# Nanobody variants against a Desulfovibrionaceae superfamily II DNA or RNA helicase

Target, possibly one domain of the helicase: MTNDKAFGNVIYSYTRAQAIADGVLIDVTAEAKAHGFKVPVAITDHLFNVYVDAPTGLEAEGQSTAGRLHDLLTLAMLAARTSKGTDRAYFKISFLMTPGKIETVEVIAHIGPGDHGEPVLTIMLPEDD

Starting nanobody, numbered sequentially along the chain: EVQLVESGGGLVQPGRSLTLSCAASYFTIRGSLMGWYRQAPGKQRELVAAIIAGRYNYADSVKGRFTISRDNAKNSIYLQMNSLRPEDTALYYCAKLGFPGLGRGRTVWGQGTQVTVSS

The two are predicted to dock like this:
Amino acid sequence: MTNDKAFGNVIYSYTRAQAIADGVLIDVTAEAKAHGFKVPVAITDHLFNVYVDAPTGLEAEGQSTAGRLHDLLTLAMLAARTSKGTDRAYFKISFLMTPGKIETVEVIAHIGPGDHGEPVLTIMLPEDD
Amino acid sequence: EVQLVESGGGLVQPGRSLTLSCAASYFTIRGSLMGWYRQAPGKQRELVAAIIAGRYNYADSVKGRFTISRDNAKNSIYLQMNSLRPEDTALYYCAKLGFPGLGRGRTVWGQGTQVTVSS
């Protein structure tokens, strides 16, 4: 097995700060504080744009991006508190995608090192892990 | 399961061009760190080009000759290889890369497509 360094300079030169600036990660630290998180929190572009960003036309169904983000962070905190000291918490969340259609997805909350070695949380789809 | 399928390899003369394609299935390439790697006989696999968002990175040996691009609608990346040289001969792999601070950093590989540059 090769070290991560064997996969080229892009891996090691691409930082979390750059990922946030590029929109590859979406910083939700401010919102996460309300749910008890004490570390920086970001969600992946895939999770945000496919599920958390409310689809057009669901306003009458009570859907908003802020509400869907609130639901995600609530479940992520519950999963983090029940994960028995691992660096990953797994949970399922259901999103209304069209009137009458709900998708249930598996989501991962991962604690790992930020750009300066500090603990950071990334919430992601399994394909992002 | 995440799947990558390369195509477009072949035998070409020095100075000619090829375009490699990589079709992705079961994930969207939008917002993913994607790359092309190559492995010549007896050598380690090396990065050729990578793309994420609006950023590009190229190995020094291919700068100015190779261009990586992405087509989100076709869920595919491409490698345009111009001015090919015998030392470009290798098995070329498409990859979905992880980056530090995101999950396991696991790379998913395609099967590879052979490029042979010979006079």

All structures and effects on binding described here were predicted by computation, and none was measured at the bench.

## The loops facing target D45 and D22

The first candidate carried R30E, reversing the charge of a CDR1 arginine that formed a salt bridge with target D45. With it in place, the binder was predicted to underperform the starting design, which remained the reference. E30 had no stable partner, and the pose shifted, costing binder F27, T28 and A53 their packing while P100 gained contacts with target R16 and A19. Repulsion from D45 was a likely cause.

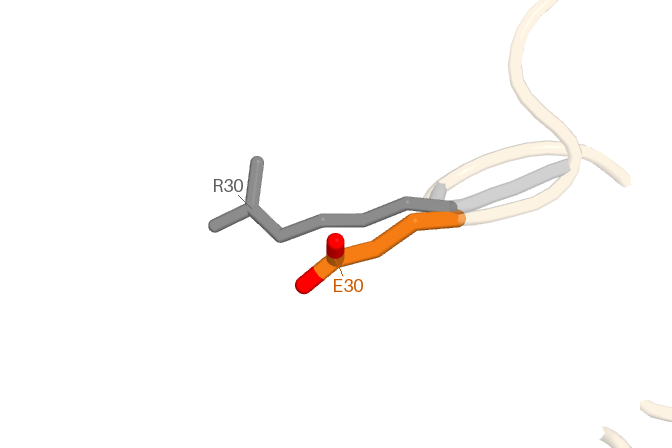
R30E, with the old binder laid onto the new pose, shows the old side chain in gray and the new in orange, with no target residue (blue in other close-ups) near enough to draw. Dashes in these pictures mark polar contacts in a single prediction; the text goes by what most predictions agree on, which may be fewer bonds.

Next came R55S with G103E. In CDR2, R55 lay against target Q18 and paired with D22, while G103 in CDR3 grazed target R88, H110, M124 and D129. The candidate was assessed as far worse and could not be docked with confidence. Losing the salt bridge or crowding the glycine site could each have been responsible.

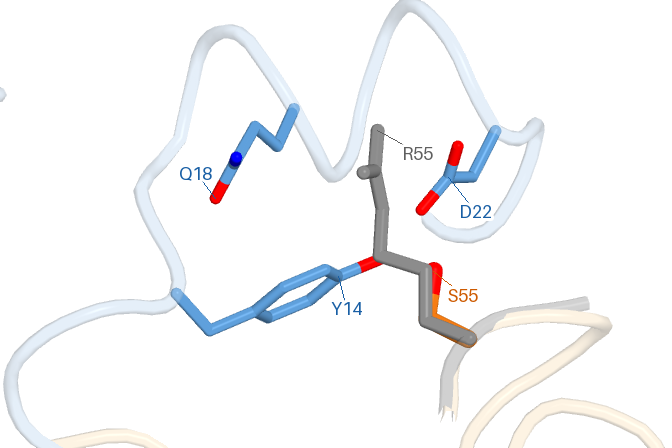
R55S, laid onto the earlier pose, is shown with target Y14, Q18 and D22.

G98R placed arginine at a CDR3 position with no lasting target contact. This binder was expected to engage the target less readily. R98 found no partner either, so the contacts left the decline unexplained.

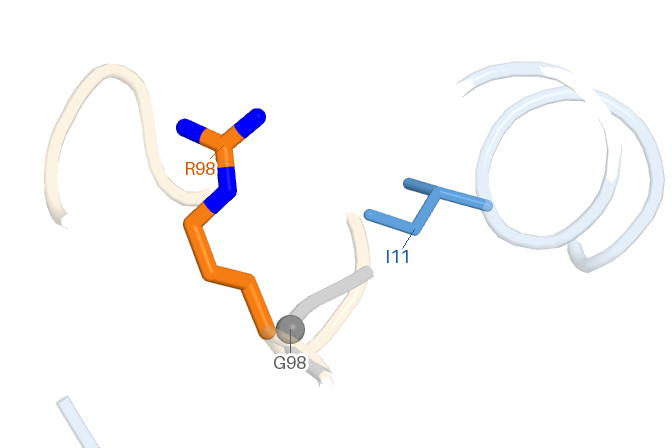
G98R is shown with target I11.

## CDR1 beside target H46 and E127

T28R replaced a CDR1 threonine resting on target H46. The predicted hold was tighter, and this candidate became the reference. R28 kept the H46 contact and added a salt bridge to target E127, presumably because arginine had the reach and charge that threonine lacked.

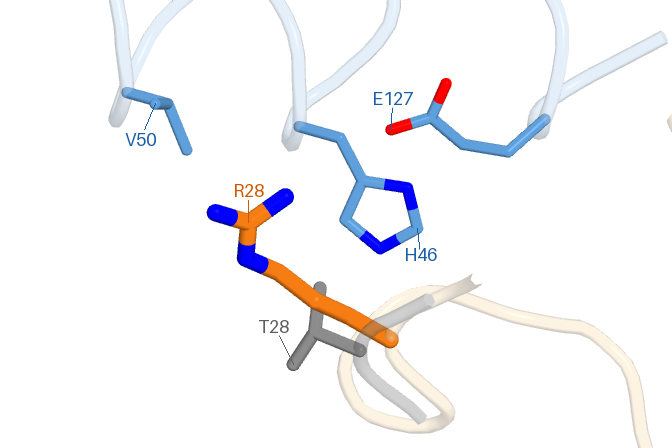
T28R is shown with target H46, V50 and E127.

F27D and A53S were made together, where binder F27 had leaned on target E127 and A53 on target D22. The pair seemed to hurt badly in the model, leaving no reliable pose. An aspartate beside E127 might have been repelled, though the mutations were not separated.

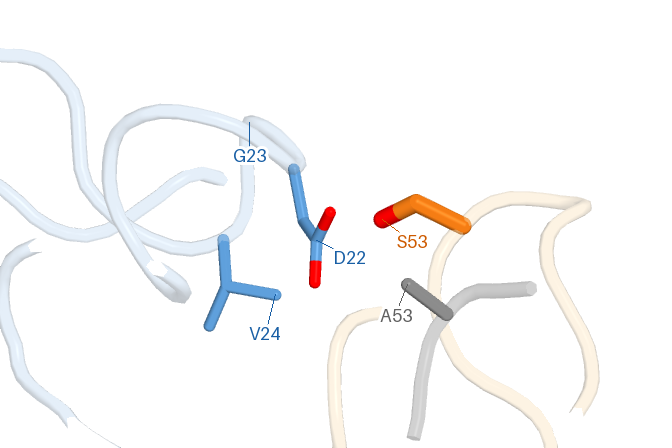
A53S is shown with target D22, G23 and V24.

## Around target Y14, V24 and H46

P100A removed a CDR3 proline that sat against target Y14, T15 and R16. With alanine there, predicted binding fell below the reference. The binder shifted, bringing A100 onto target H110 and M124. Binder Y37 reached target F7 and binder F99 made a backbone hydrogen bond with target D128, but binder L102 lost M124. The new contacts apparently did not repay those given up.

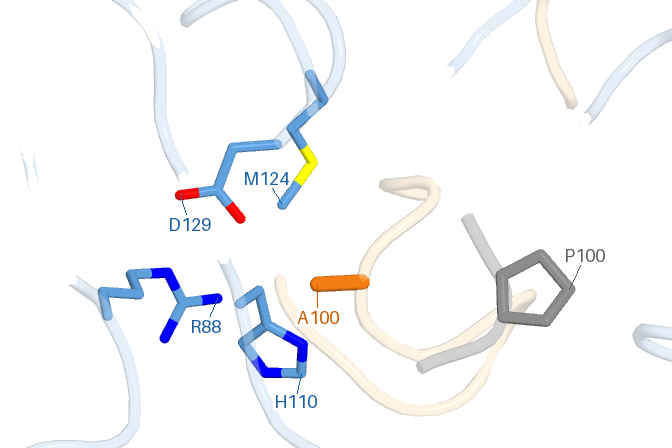
P100A, with the old binder laid onto the new pose, is shown with target R88, H110, M124 and D129.

S32Q lengthened a CDR1 serine that only brushed target H46. In the computed ranking, it trailed the reference. Q32 gained a hydrogen bond to target D128, so the contacts did not account for the loss.

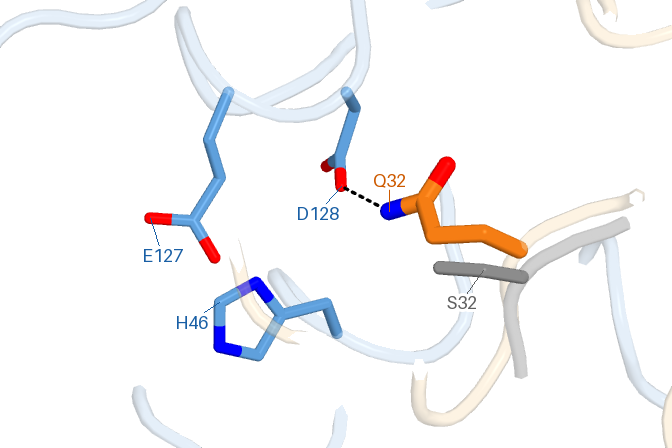
S32Q is shown with target H46, E127 and D128.

Another candidate combined A50W, at a CDR2 alanine touching target Y12, with P100T, at the proline lying along target Y14 to R16. It was predicted to bind about as before and was not carried forward. In a shifted pose, W50 met target Y14, while T100 hydrogen-bonded to target R88 and D129 and lay against H110 and M124. Binder F99 gained target L25, and binder L102 again lost M124. Gains and losses may have cancelled.

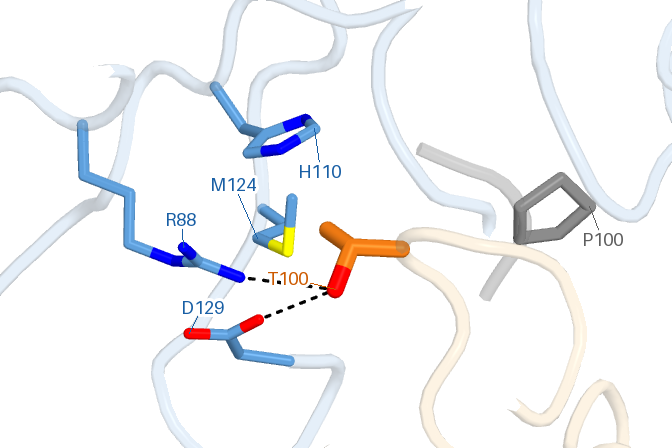
P100T, with the old binder laid onto the new pose, is shown with target R88, H110, M124 and D129.

G31L added bulk where a CDR1 glycine skimmed target V24 and H46. The modelled grip loosened. L31 did pack against target V24 and D45, but covering a carboxylate with hydrocarbon, or losing glycine's backbone freedom, may have cost more than the packing returned.

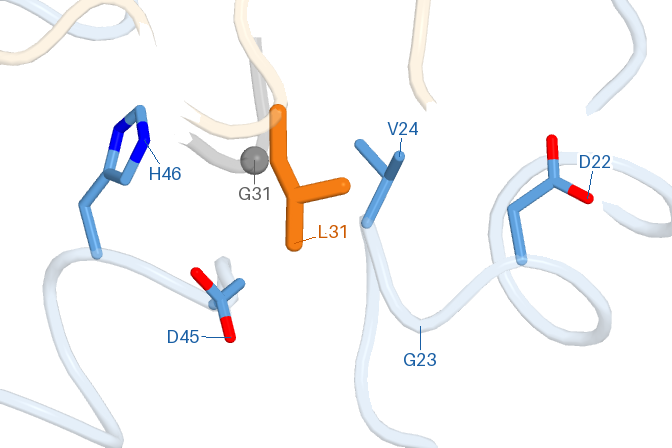
G31L is shown with target V24, D45, H46 and their neighbours.

L33T shortened a CDR1 leucine that rested on target Y14. The mutation appeared very damaging, and the prediction gave no trustworthy pose. A small, polar threonine probably could not replace leucine's hydrophobic surface against the ring.

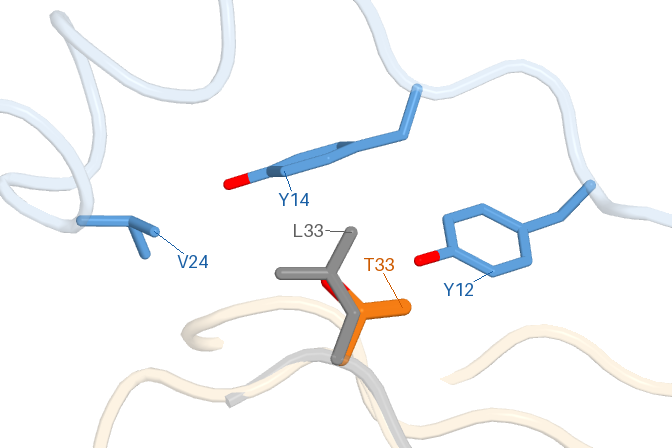
L33T, laid onto the earlier pose, is shown with target Y12, Y14 and V24.

Y26H was paired with R55L. Binder Y26 had only glancing contact with target E127, whereas R55 lay along target Y14 and Q18 and bridged to D22. With both in place, the binder was predicted to fall far short of the reference. No dependable pose emerged. Leucine's inability to pair with D22 was a plausible cause, although Y26H could have contributed.

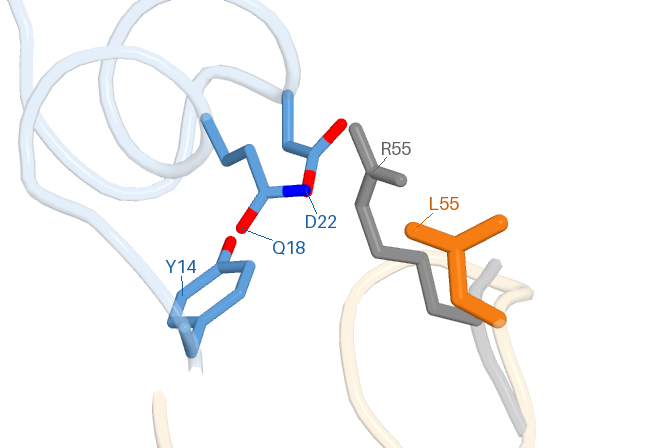
R55L, laid onto the earlier pose, is shown with target Y14, Q18 and D22.

N57D came with F99L. N57 in CDR2 scarcely reached target Y12, and F99 in CDR3 pressed on target V24, T44 and D128. This candidate outperformed the reference in the predictions and replaced it, with T28R retained. D57 had no steady contact, and L99 only lightly touched the phenylalanine's partners and target L25. Elsewhere, binder R28 gained target V50 and a backbone hydrogen bond to E127, binder R106 met target D129, and binder R55 lost its packing on Y14 and Q18. The benefit may have been indirect and could not be assigned to either mutation.

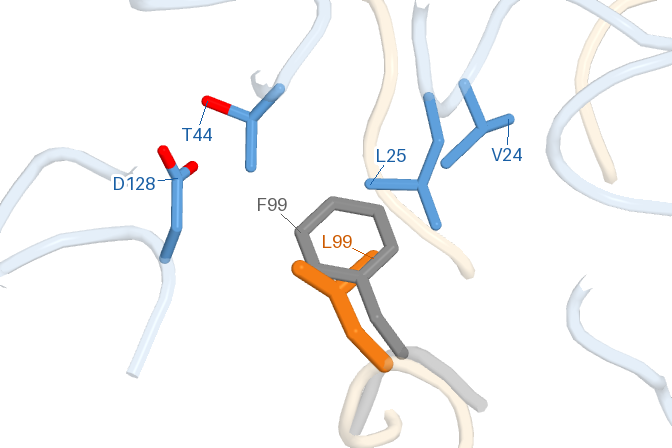
F99L is shown with target V24, L25, T44 and D128.

G101F put an aromatic ring on a CDR3 glycine that had hovered near target H110 and P113. The binder was now expected to bind more readily, and it became the reference. The pose shifted, with F101 settling among target Y14, T15, R16, A19 and L25. Binder L33 and A50 gained target I11, and binder R55 regained Y14, while binder R28 lost both bonds to E127 and P100 left T15. Burying the ring likely outweighed those losses.

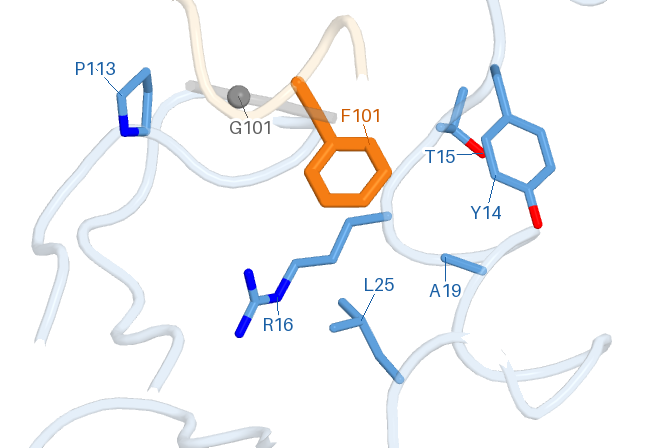
G101F is shown with target Y14, T15, R16, A19, L25 and P113.

## The charges at target R88, D129 and D22

R104E reversed a CDR3 arginine that formed a salt bridge with target D129 while lying against the like-charged target R88. The computed hold was far looser, with no convincing pose. Glutamate might have suited R88, but repulsion from D129 and its acidic neighbours probably dominated.

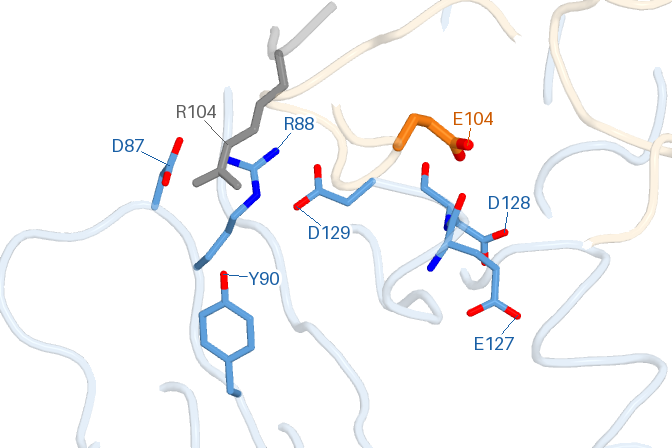
R104E, laid onto the earlier pose, is shown with target D87, R88, Y90 and E127 to D129.

R104T exchanged the same arginine for a small neutral residue. It seemed to make little difference to predicted binding, and the reference stood. T104 hardly reached target R88 or D129, suggesting that the salt bridge was dispensable, perhaps because repulsion from R88 disappeared with it.

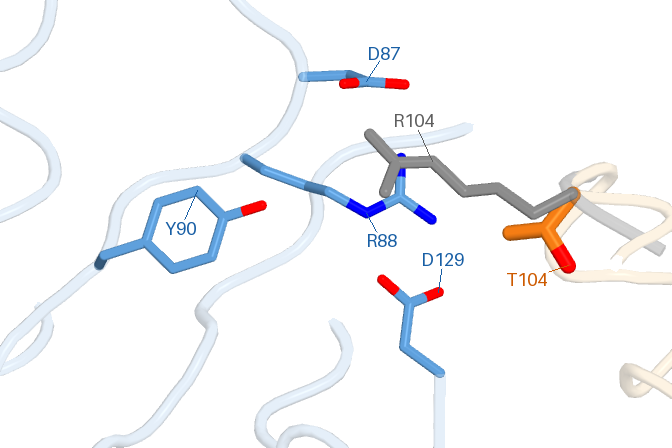
R104T is shown with target D87, R88, Y90 and D129.

G105D altered the adjacent CDR3 glycine, which had no persistent target contact. With aspartate there, the binder was predicted to match the reference, which was kept. D105 also stayed clear of the target, which probably explained why its charge was tolerated.

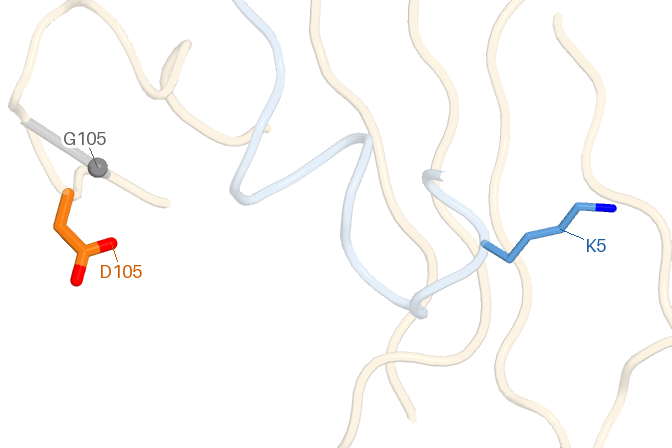
G105D is shown with target K5.

R55V, made alone, removed the CDR2 arginine that lay across target Y14 and Q18 and paired with D22. The candidate was assessed as far below the reference and could not be placed reliably. Valine offered neither the length nor the charge, supporting the inference that losing R55 had also harmed the serine and leucine candidates.

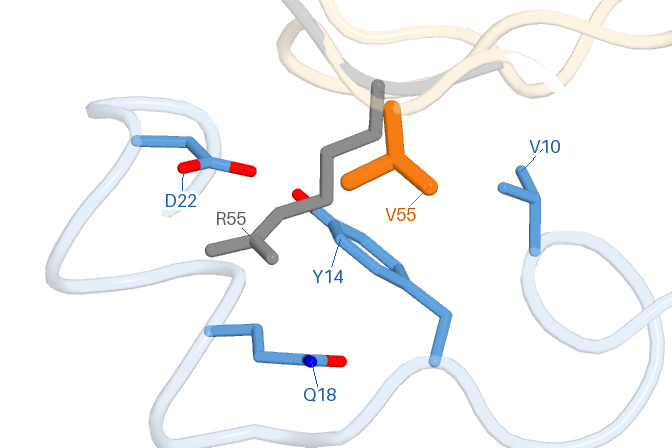
R55V, laid onto the earlier pose, is shown with target V10, Y14, Q18 and D22.

## The whole interface

The best design of the series carried T28R, N57D, F99L and G101F. It ranked far above the start, and its interface was predicted with confidence.

Its sequence: EVQLVESGGGLVQPGRSLTLSCAASYFRIRGSLMGWYRQAPGKQRELVAAIIAGRYDYADSVKGRFTISRDNAKNSIYLQMNSLRPEDTALYYCAKLGLPFLGRGRTVWGQGTQVTVSS

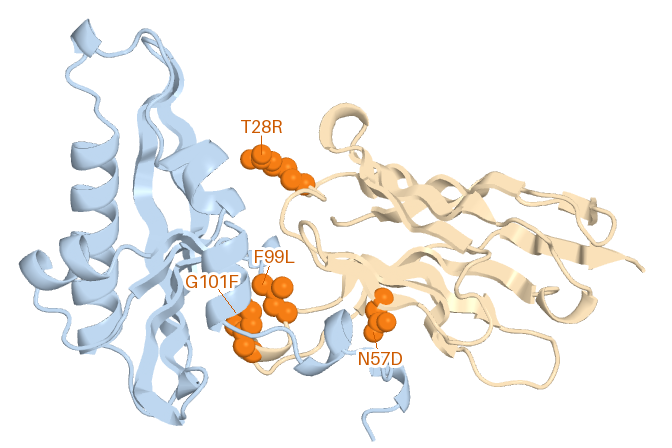
The final complex is shown with the target in pale blue, the binder in pale orange and the side chains that differ from the start as orange spheres.

The predictions favored hydrophobic side chains over the target's I11 to L25 stretch: an aromatic ring at binder position 101, with I52, L99 and P100 around target Y14, and L33, L47, A50 and L97 on target I11. Binder L102 covered target T122 and M124, F27 rested on target E127, and D57 ended up hydrogen-bonded to the backbone of target N9.

Around that packing, they favored arginines on the binder: R55 for target D22, R30 for target D45, and R28, which finally lay on target H46 and V50. Binder position 104 accepted arginine or threonine, and 105 tolerated aspartate. The predictions argued against replacing R55, putting threonine at 33 or alanine at 100, enlarging G31, S32 or G98, and facing the target's carboxylates with an acid at binder position 30, 104 or, less certainly, 27.